A site made largely of proline, glycine and other uncharged residues, with basic side chains among them, poses a mixed chemical problem: a binder must cover nonpolar surface while accommodating charges and exposed backbone. Here such a site, on a helix-turn-helix domain-containing protein from an Acidobacteriota bacterium, was paired with a nanobody. All structures and binding outcomes were predicted by computer, not measured.

The target sequence was: MTGDEILTVAEVAVELRCSKAHVYNAIAGKVDGVCPLPAISMGRRKLVRRGALEQWKRMNECGGGAKMAHRQRSTPSDA

The starting nanobody was: QVQLQESGGGLVQAGGSLRLSCAASGNTDSLHYMGWYRQAPGKEREFVAGIIFDYPSYADSVKGRFTISRDNAKNTVYLQMNSLKPEDTAVYYCAARDARTGDSYWGQGTQVTVSS

Predicted structure:
């Protein structure tokens, strides 16, 4: 039963095969072409619900996977 | 396709509140992500708050002061901005992303000015 398990930033980083810094940047909305990763703040800790992570992955698979460099809309622009 | 229309911006004194709205029209059935970004003069556009389904996200600079919410029946996202500071002065842009196509959409922006 995988429902709404809670993951730490370290666990998310392992699952995504990236650094903890990258996960924090995704939460902060600082990763180009990637929607912000929803997180729960528990004091100074950031925790991620499994449901949020799975929905966030789906958002990135459609338009944001490894191929998005060719089709990526840039960061929000004024023009 | 999709059009986004922001409203609710304006001039307010520090410590005050504003509520921004962003109404989506067109093919809105898959707009699973909607969010707010802002750009102050001379600065890069930055993330403010967003929501994927009912999972909200906030930039650290606004956490505890701003609340994002969504009315799916109206295809509208709201940003309640409390305890406003002069540093919050910017053009606020609504953004949405279609989960099926990956396309992103942007509104025209609404000015928020916080005077001291």
């Amino acid at each position: 039963m995988t429902g709404d398990e809670i993951l730490t930033v370290a666990e998310v980083a392992v699952e995504l095969r990236c650094s903890k810094a990258h996960v924090y940047n995704a939460i902060a909305g600082k990763v180009d072409g990637v929607c912000p990763l929803p997180a729960i703040s528990m004091g100074r800790r950031k925790l991620v619900r499994r449901g949020a992570l799975e929905q966030w992955k789906r958002m990135n698979e459609c338009g944001g996977g490894a191929k998005m460099a060719h089709r990526q809309r840039s960061t929000p622009s004024d023009a | 396709q999709v059009q986004l229309q922001e409203s609710g911006g304006g001039l307010v004194q520090a410590g005050g509140s504003l509520r921004l709205s962003c109404a989506a029209s067109g093919n809105t059935d898959s707009l699973h992500y909607m969010g707010w970004y802002r750009q102050a003069p001379g600065k890069e556009r930055e993330f403010v708050a967003g929501i994927i389904f009912d999972y909200p996200s906030y930039a650290d600079s606004v956490k505890g002061r701003f609340t994002i919410s969504r009315d799916n029946a109206k295809n509208t996202v709201y940003l309640q901005m409390n305890s406003l500071k002069p540093e919050d002065t910017a053009v606020y842009y609504c953004a949405a992303r279609d989960a099926r196509t990956g396309d992103s959409y942007w509104g025209q922006g609404t000015q928020v000015t916080v005077s001291s």

Numbering ran sequentially along each chain, without an antibody scheme. Each step modified the parent, meaning the best design so far.

The first substitution, Tyr55Leu, replaced a CDR2 tyrosine that lay against target Pro38, Arg49, Gly51 and Ala52. The variant ranked far lower and could not be placed reliably on the target. Leucine probably lacked the reach and flat face with which tyrosine covered this patch.

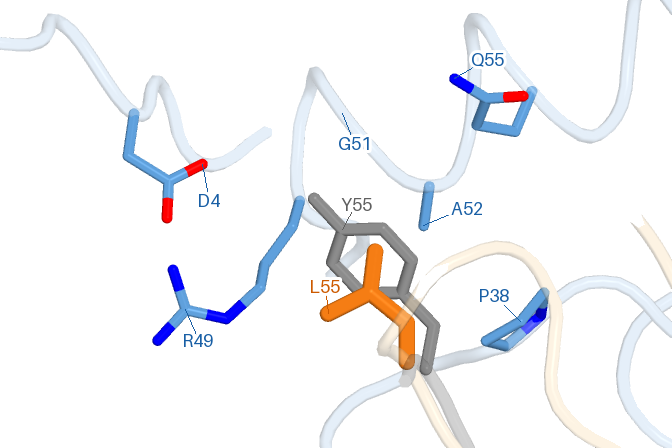
Tyr55Leu, with the old side chain gray, the new one orange, and target residues including Pro38, Arg49 and Ala52 blue. These views use one predicted model apiece and draw its polar contacts as dashes; the description keeps to bonds found in a majority of the models.

Ile52Asp/Tyr55Gly altered the same tyrosine and a CDR2 isoleucine touching target Pro38, Trp56 and Met59. This was a far poorer predicted binder, with no dependable binding mode. Losing the ring or bringing a carboxylate against nonpolar residues could each have been responsible.

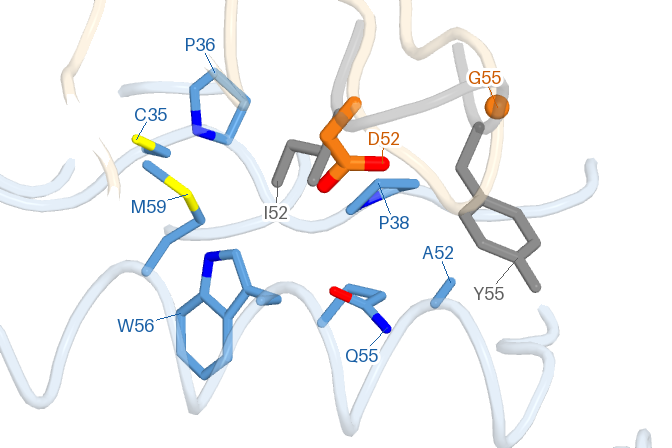
Ile52Asp/Tyr55Gly, overlaid on the parent's pose, near target Pro38, Trp56 and Met59.

Tyr55Asp/Ser57Phe changed the tyrosine along with Ser57, which grazed target Pro36, Leu37 and Pro38. It ranked lower, and its placement was uncertain. A ring added nearby apparently did not make up for the one removed.

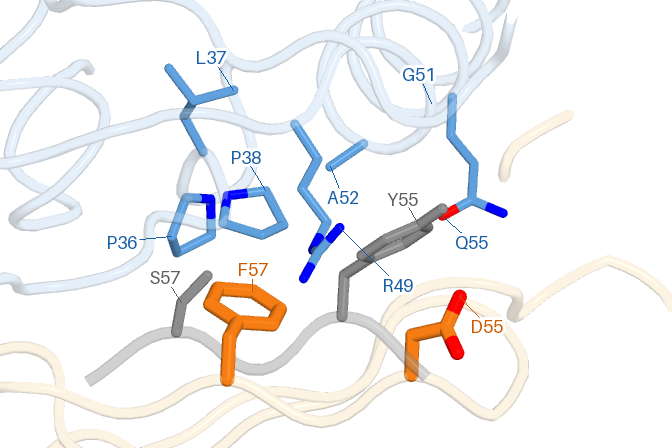
Tyr55Asp/Ser57Phe beside target Pro36, Leu37, Pro38 and Arg49.

Phe53Tyr added a hydroxyl to a CDR2 ring resting on target Gln55. The ranking was essentially unchanged, and the parent was kept. Tyrosine preserved the packing and hydrogen-bonded to Gln55, a bond that may merely have replaced one to water.

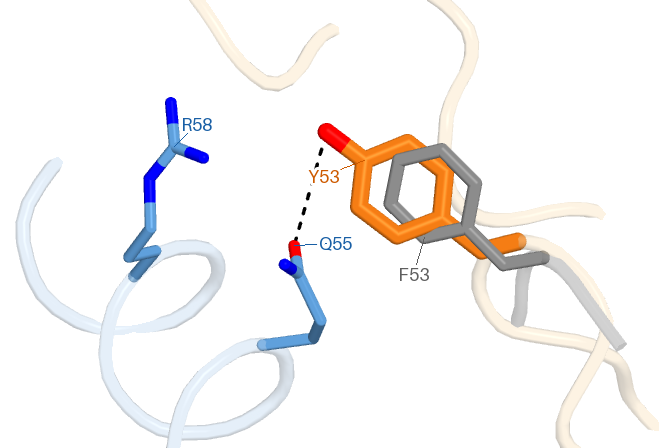
Phe53Tyr with target Gln55 and Arg58.

Ser57Phe/Arg100Phe placed rings at two marginal contacts, Ser57 beside target Pro36 to Pro38 and CDR3 Arg100 beside target Cys62. The result was a poorer predicted binder without a reliable pose. Crowding at position 57 was plausible, although the arginine's loss could also have mattered.

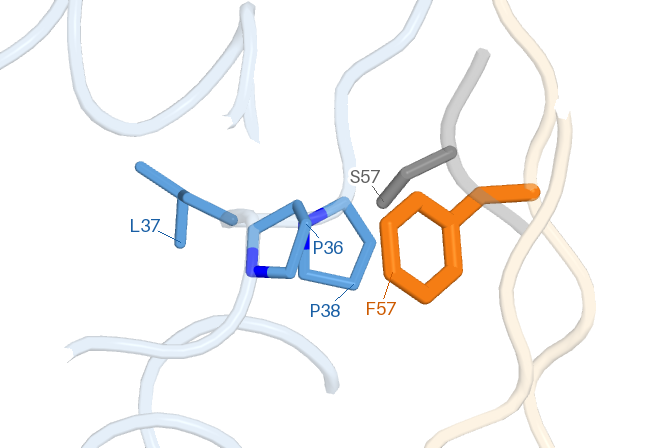
Ser57Phe next to target Pro36, Leu37 and Pro38.

Tyr33Lys/Asp98Tyr replaced a CDR1 ring covering target Cys35 and Pro36, and a CDR3 aspartate with no persistent contact. It ranked far lower, leaving no trustworthy interface to inspect. Aromatic rings stack well on proline, and a flexible, charged lysine may have been a poor replacement.

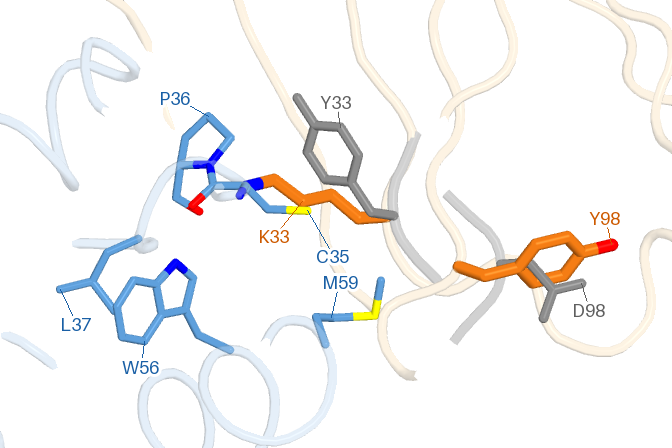
Tyr33Lys/Asp98Tyr, superposed on the parent's pose, near target Cys35 and Pro36.

Ile52Leu/Gly102Lys reshaped the side chain against target Pro38, Trp56 and Met59, and replaced a CDR3 glycine that brushed target Cys62 and Gly63. This design ranked higher and became the parent. In a shifted pose, Leu52 met target Cys35, Pro38, Gln55 and Trp56, while Lys102 lay along target Met59 and Cys62 and hydrogen-bonded to the Arg58 backbone. Leucine's branching may have fitted better, and lysine offered a hydrocarbon stem with a donor at its tip, but neither could be credited alone.

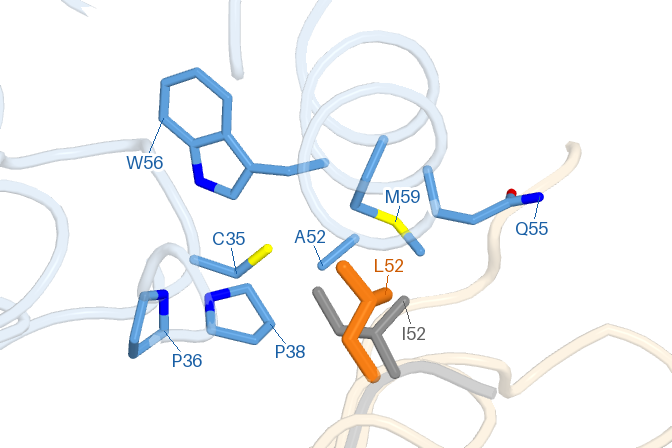
Ile52Leu among target Cys35, Pro38, Gln55, Trp56 and Met59.

On this parent, Tyr55Ser put a small hydroxyl side chain in place of the ring contacting target Pro38, Arg49, Gly51 and Ala52. It was a much poorer predicted binder and could not be positioned with confidence. Together with the leucine variant, this suggested that neither hydrophobicity nor a hydroxyl sufficed without the ring.

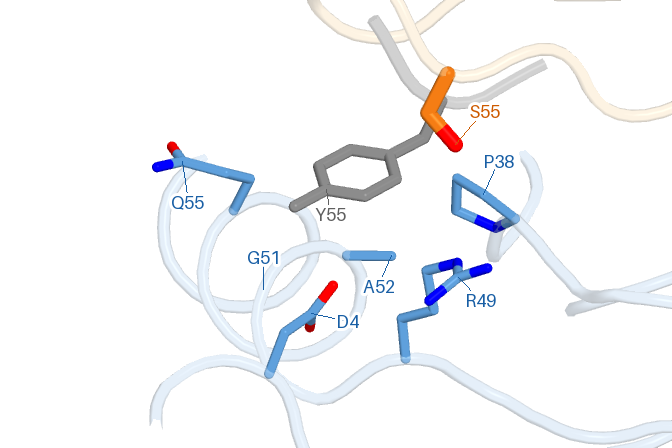
Tyr55Ser, overlaid on the parent's pose, with target Pro38, Arg49, Gly51 and Ala52.

Ala96Trp/Lys102Phe enlarged an alanine lacking steady target contact and exchanged the lysine that engaged target Arg58, Met59 and Cys62. The pair ranked far below the parent, with no convincing pose. Phenylalanine's side chain could not donate the hydrogen bond, and tryptophan may have distorted the base of CDR3.

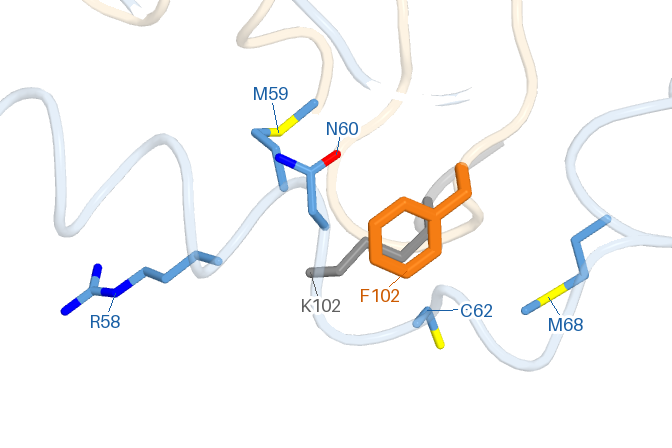
Lys102Phe near target Arg58, Met59 and Cys62.

Ser104Asn changed another CDR3 residue without a lasting contact. It ranked about level with the parent and was not retained. The pose moved, bringing Leu52 onto target Met59, but Asn104 only skimmed target Gln72, probably too lightly to matter.

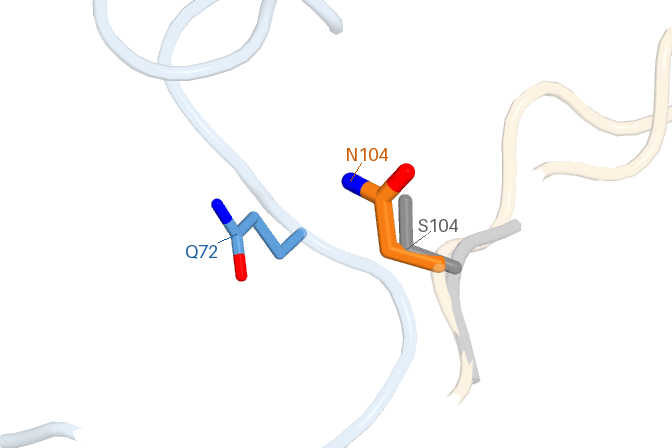
Ser104Asn beside target Gln72, with the parent laid onto the new pose.

His32Lys replaced a CDR1 histidine in faint contact with target Met59. The variant was a better predicted binder and was carried forward. Lys32 itself still only grazed Met59, but the binder shifted, so that Leu52 gained Met59 and Lys102 left target Cys62. These contacts did not readily explain the gain, since Leu52 had also reached Met59 in the preceding step.

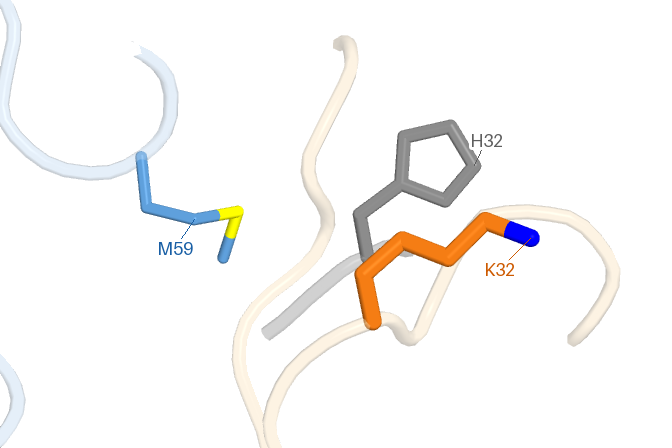
His32Lys beside target Met59.

Leu52Ala/Pro56Gly shortened the leucine now touching target Cys35, Pro38, Gln55, Trp56 and Met59, and removed a proline at the edge of target Pro38. It ranked far lower, and no pose was credible. Lost nonpolar packing, a looser CDR2 backbone, or both were likely causes.

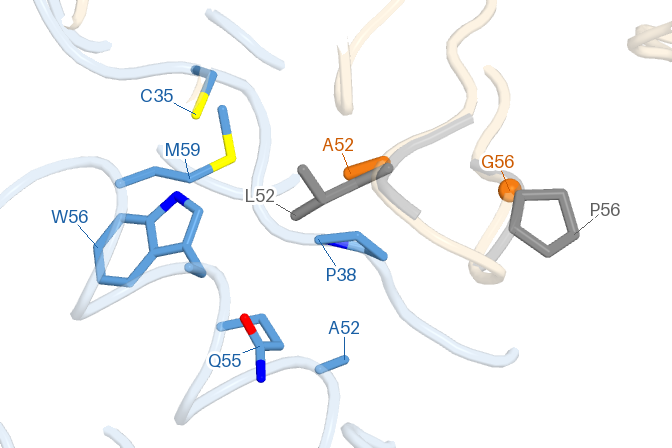
Leu52Ala/Pro56Gly facing target Cys35, Pro38, Trp56 and Met59.

Lys102Glu/Asp103Tyr reversed the charge of the residue lying on target Met59 and replaced its neighbour, which had no stable contact. A poorer predicted binder resulted. Glu102 rested on target Cys62 instead, and Tyr103 hydrogen-bonded to the backbone of target Arg71. These new contacts seemingly failed to offset what the original pair had provided.

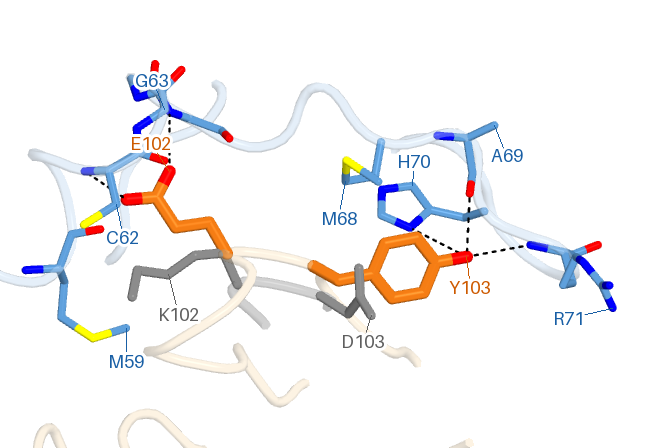
Lys102Glu/Asp103Tyr with target Met59, Cys62 and Arg71.

Tyr33Lys/Ser104Ala exchanged the ring on target Cys35 and Pro36, and a serine just reaching target Gln72. The design ranked far lower and had no well-defined placement. Two large losses now shared Tyr33Lys, which implicated it, although it was never tested alone.

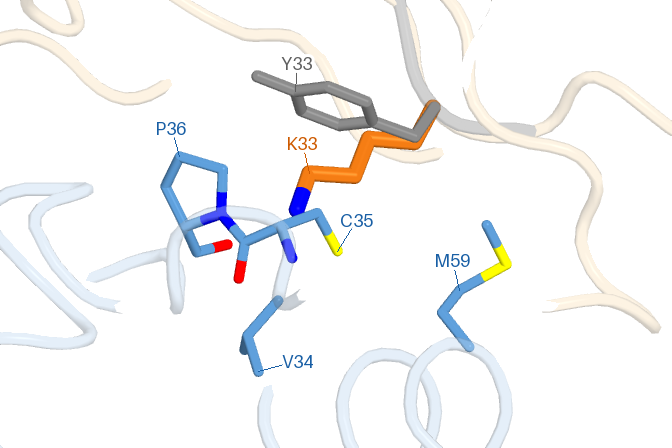
Tyr33Lys, superposed on the parent's pose, near target Val34, Cys35 and Pro36.

Phe53Gly/Arg97Lys removed a ring lying on target Gln55 and Met59, and changed a CDR3 arginine that touched Met59 and hydrogen-bonded to the target's Gly33 backbone. It ranked higher and became the parent. Lys97 kept both interactions, whereas Gly53 scarcely reached Gln55. As the pose adjusted, Lys32 settled on target Met59, Tyr55 gained target Gln55, and Lys102 again bonded to the target's Arg58 backbone. Less bulk may have let neighbouring residues seat more closely, though the two substitutions were not separated.

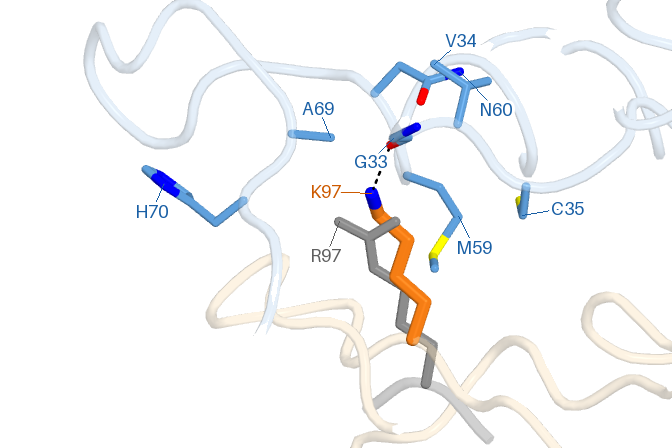
Arg97Lys beside target Gly33, Cys35 and Met59.

Ser57Leu enlarged a serine that by now sat against target Pro38. This was a poorer predicted binder, so serine stayed. Leucine reached target Ile27, Pro36, Leu37 and Pro38, but the pose shifted, suggesting that the extra packing compromised the overall fit. Both earlier Ser57Phe variants were consistent with that reading.

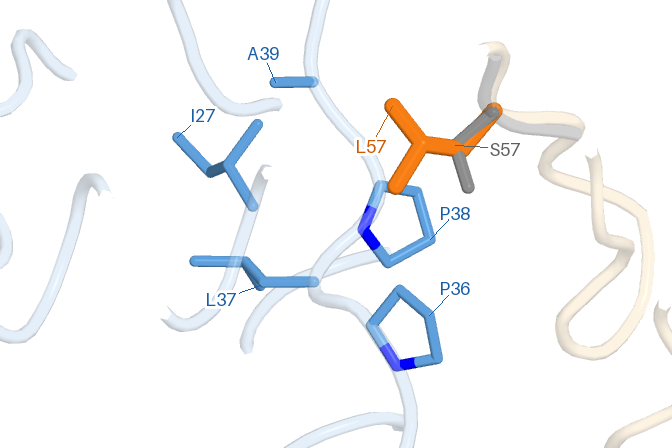
Ser57Leu against target Ile27, Pro36, Leu37 and Pro38.

The best design overall carried His32Lys/Ile52Leu/Phe53Gly/Arg97Lys/Gly102Lys. It ranked far higher than the start, although its interface was predicted with only moderate confidence.

Its sequence was: QVQLQESGGGLVQAGGSLRLSCAASGNTDSLKYMGWYRQAPGKEREFVAGILGDYPSYADSVKGRFTISRDNAKNTVYLQMNSLKPEDTAVYYCAAKDARTKDSYWGQGTQVTVSS

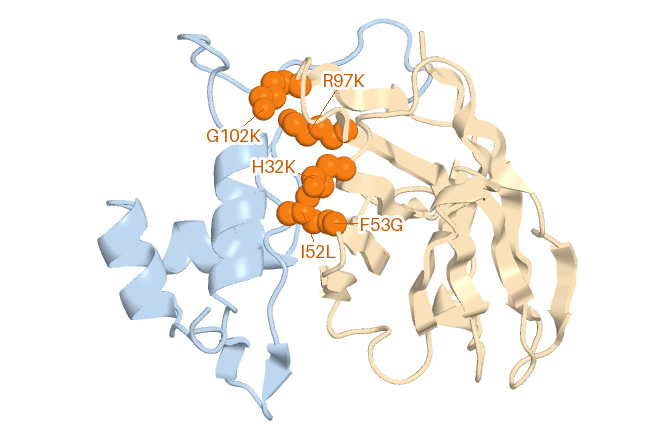
The final complex, with the target pale blue, the binder pale orange and side chains differing from the start as orange spheres.

Against this target, the predictions favored a core of aromatic and aliphatic packing. The clearest preference was for tyrosine at binder position 55, over target Pro38, Arg49, Gly51 and Ala52. Paired substitutions also supported a branched hydrophobic residue at 52, against target Pro38, Trp56 and Met59, and an aromatic ring at 33, on target Cys35 and Pro36.

Around that core, the favored design placed lysines at 32, 97 and 102 against target Met59, the latter two also bonding to the target backbone at Gly33 and Arg58. Several modelled contacts went untested, including framework Phe47 on target Ala28, Gly29 and Pro36, and the salt bridge from binder Asp60 to target Lys46.

Position 53 did not need its ring, and serine was preferred to bulkier residues at 57. The predictions disfavored replacing Tyr55 and, on evidence from pairs only, shrinking or charging position 52, putting lysine at 33, or making 102 acidic or aromatic. They did not reward added contacts as such, since neither a new hydrogen bond nor broader packing guaranteed a higher rank.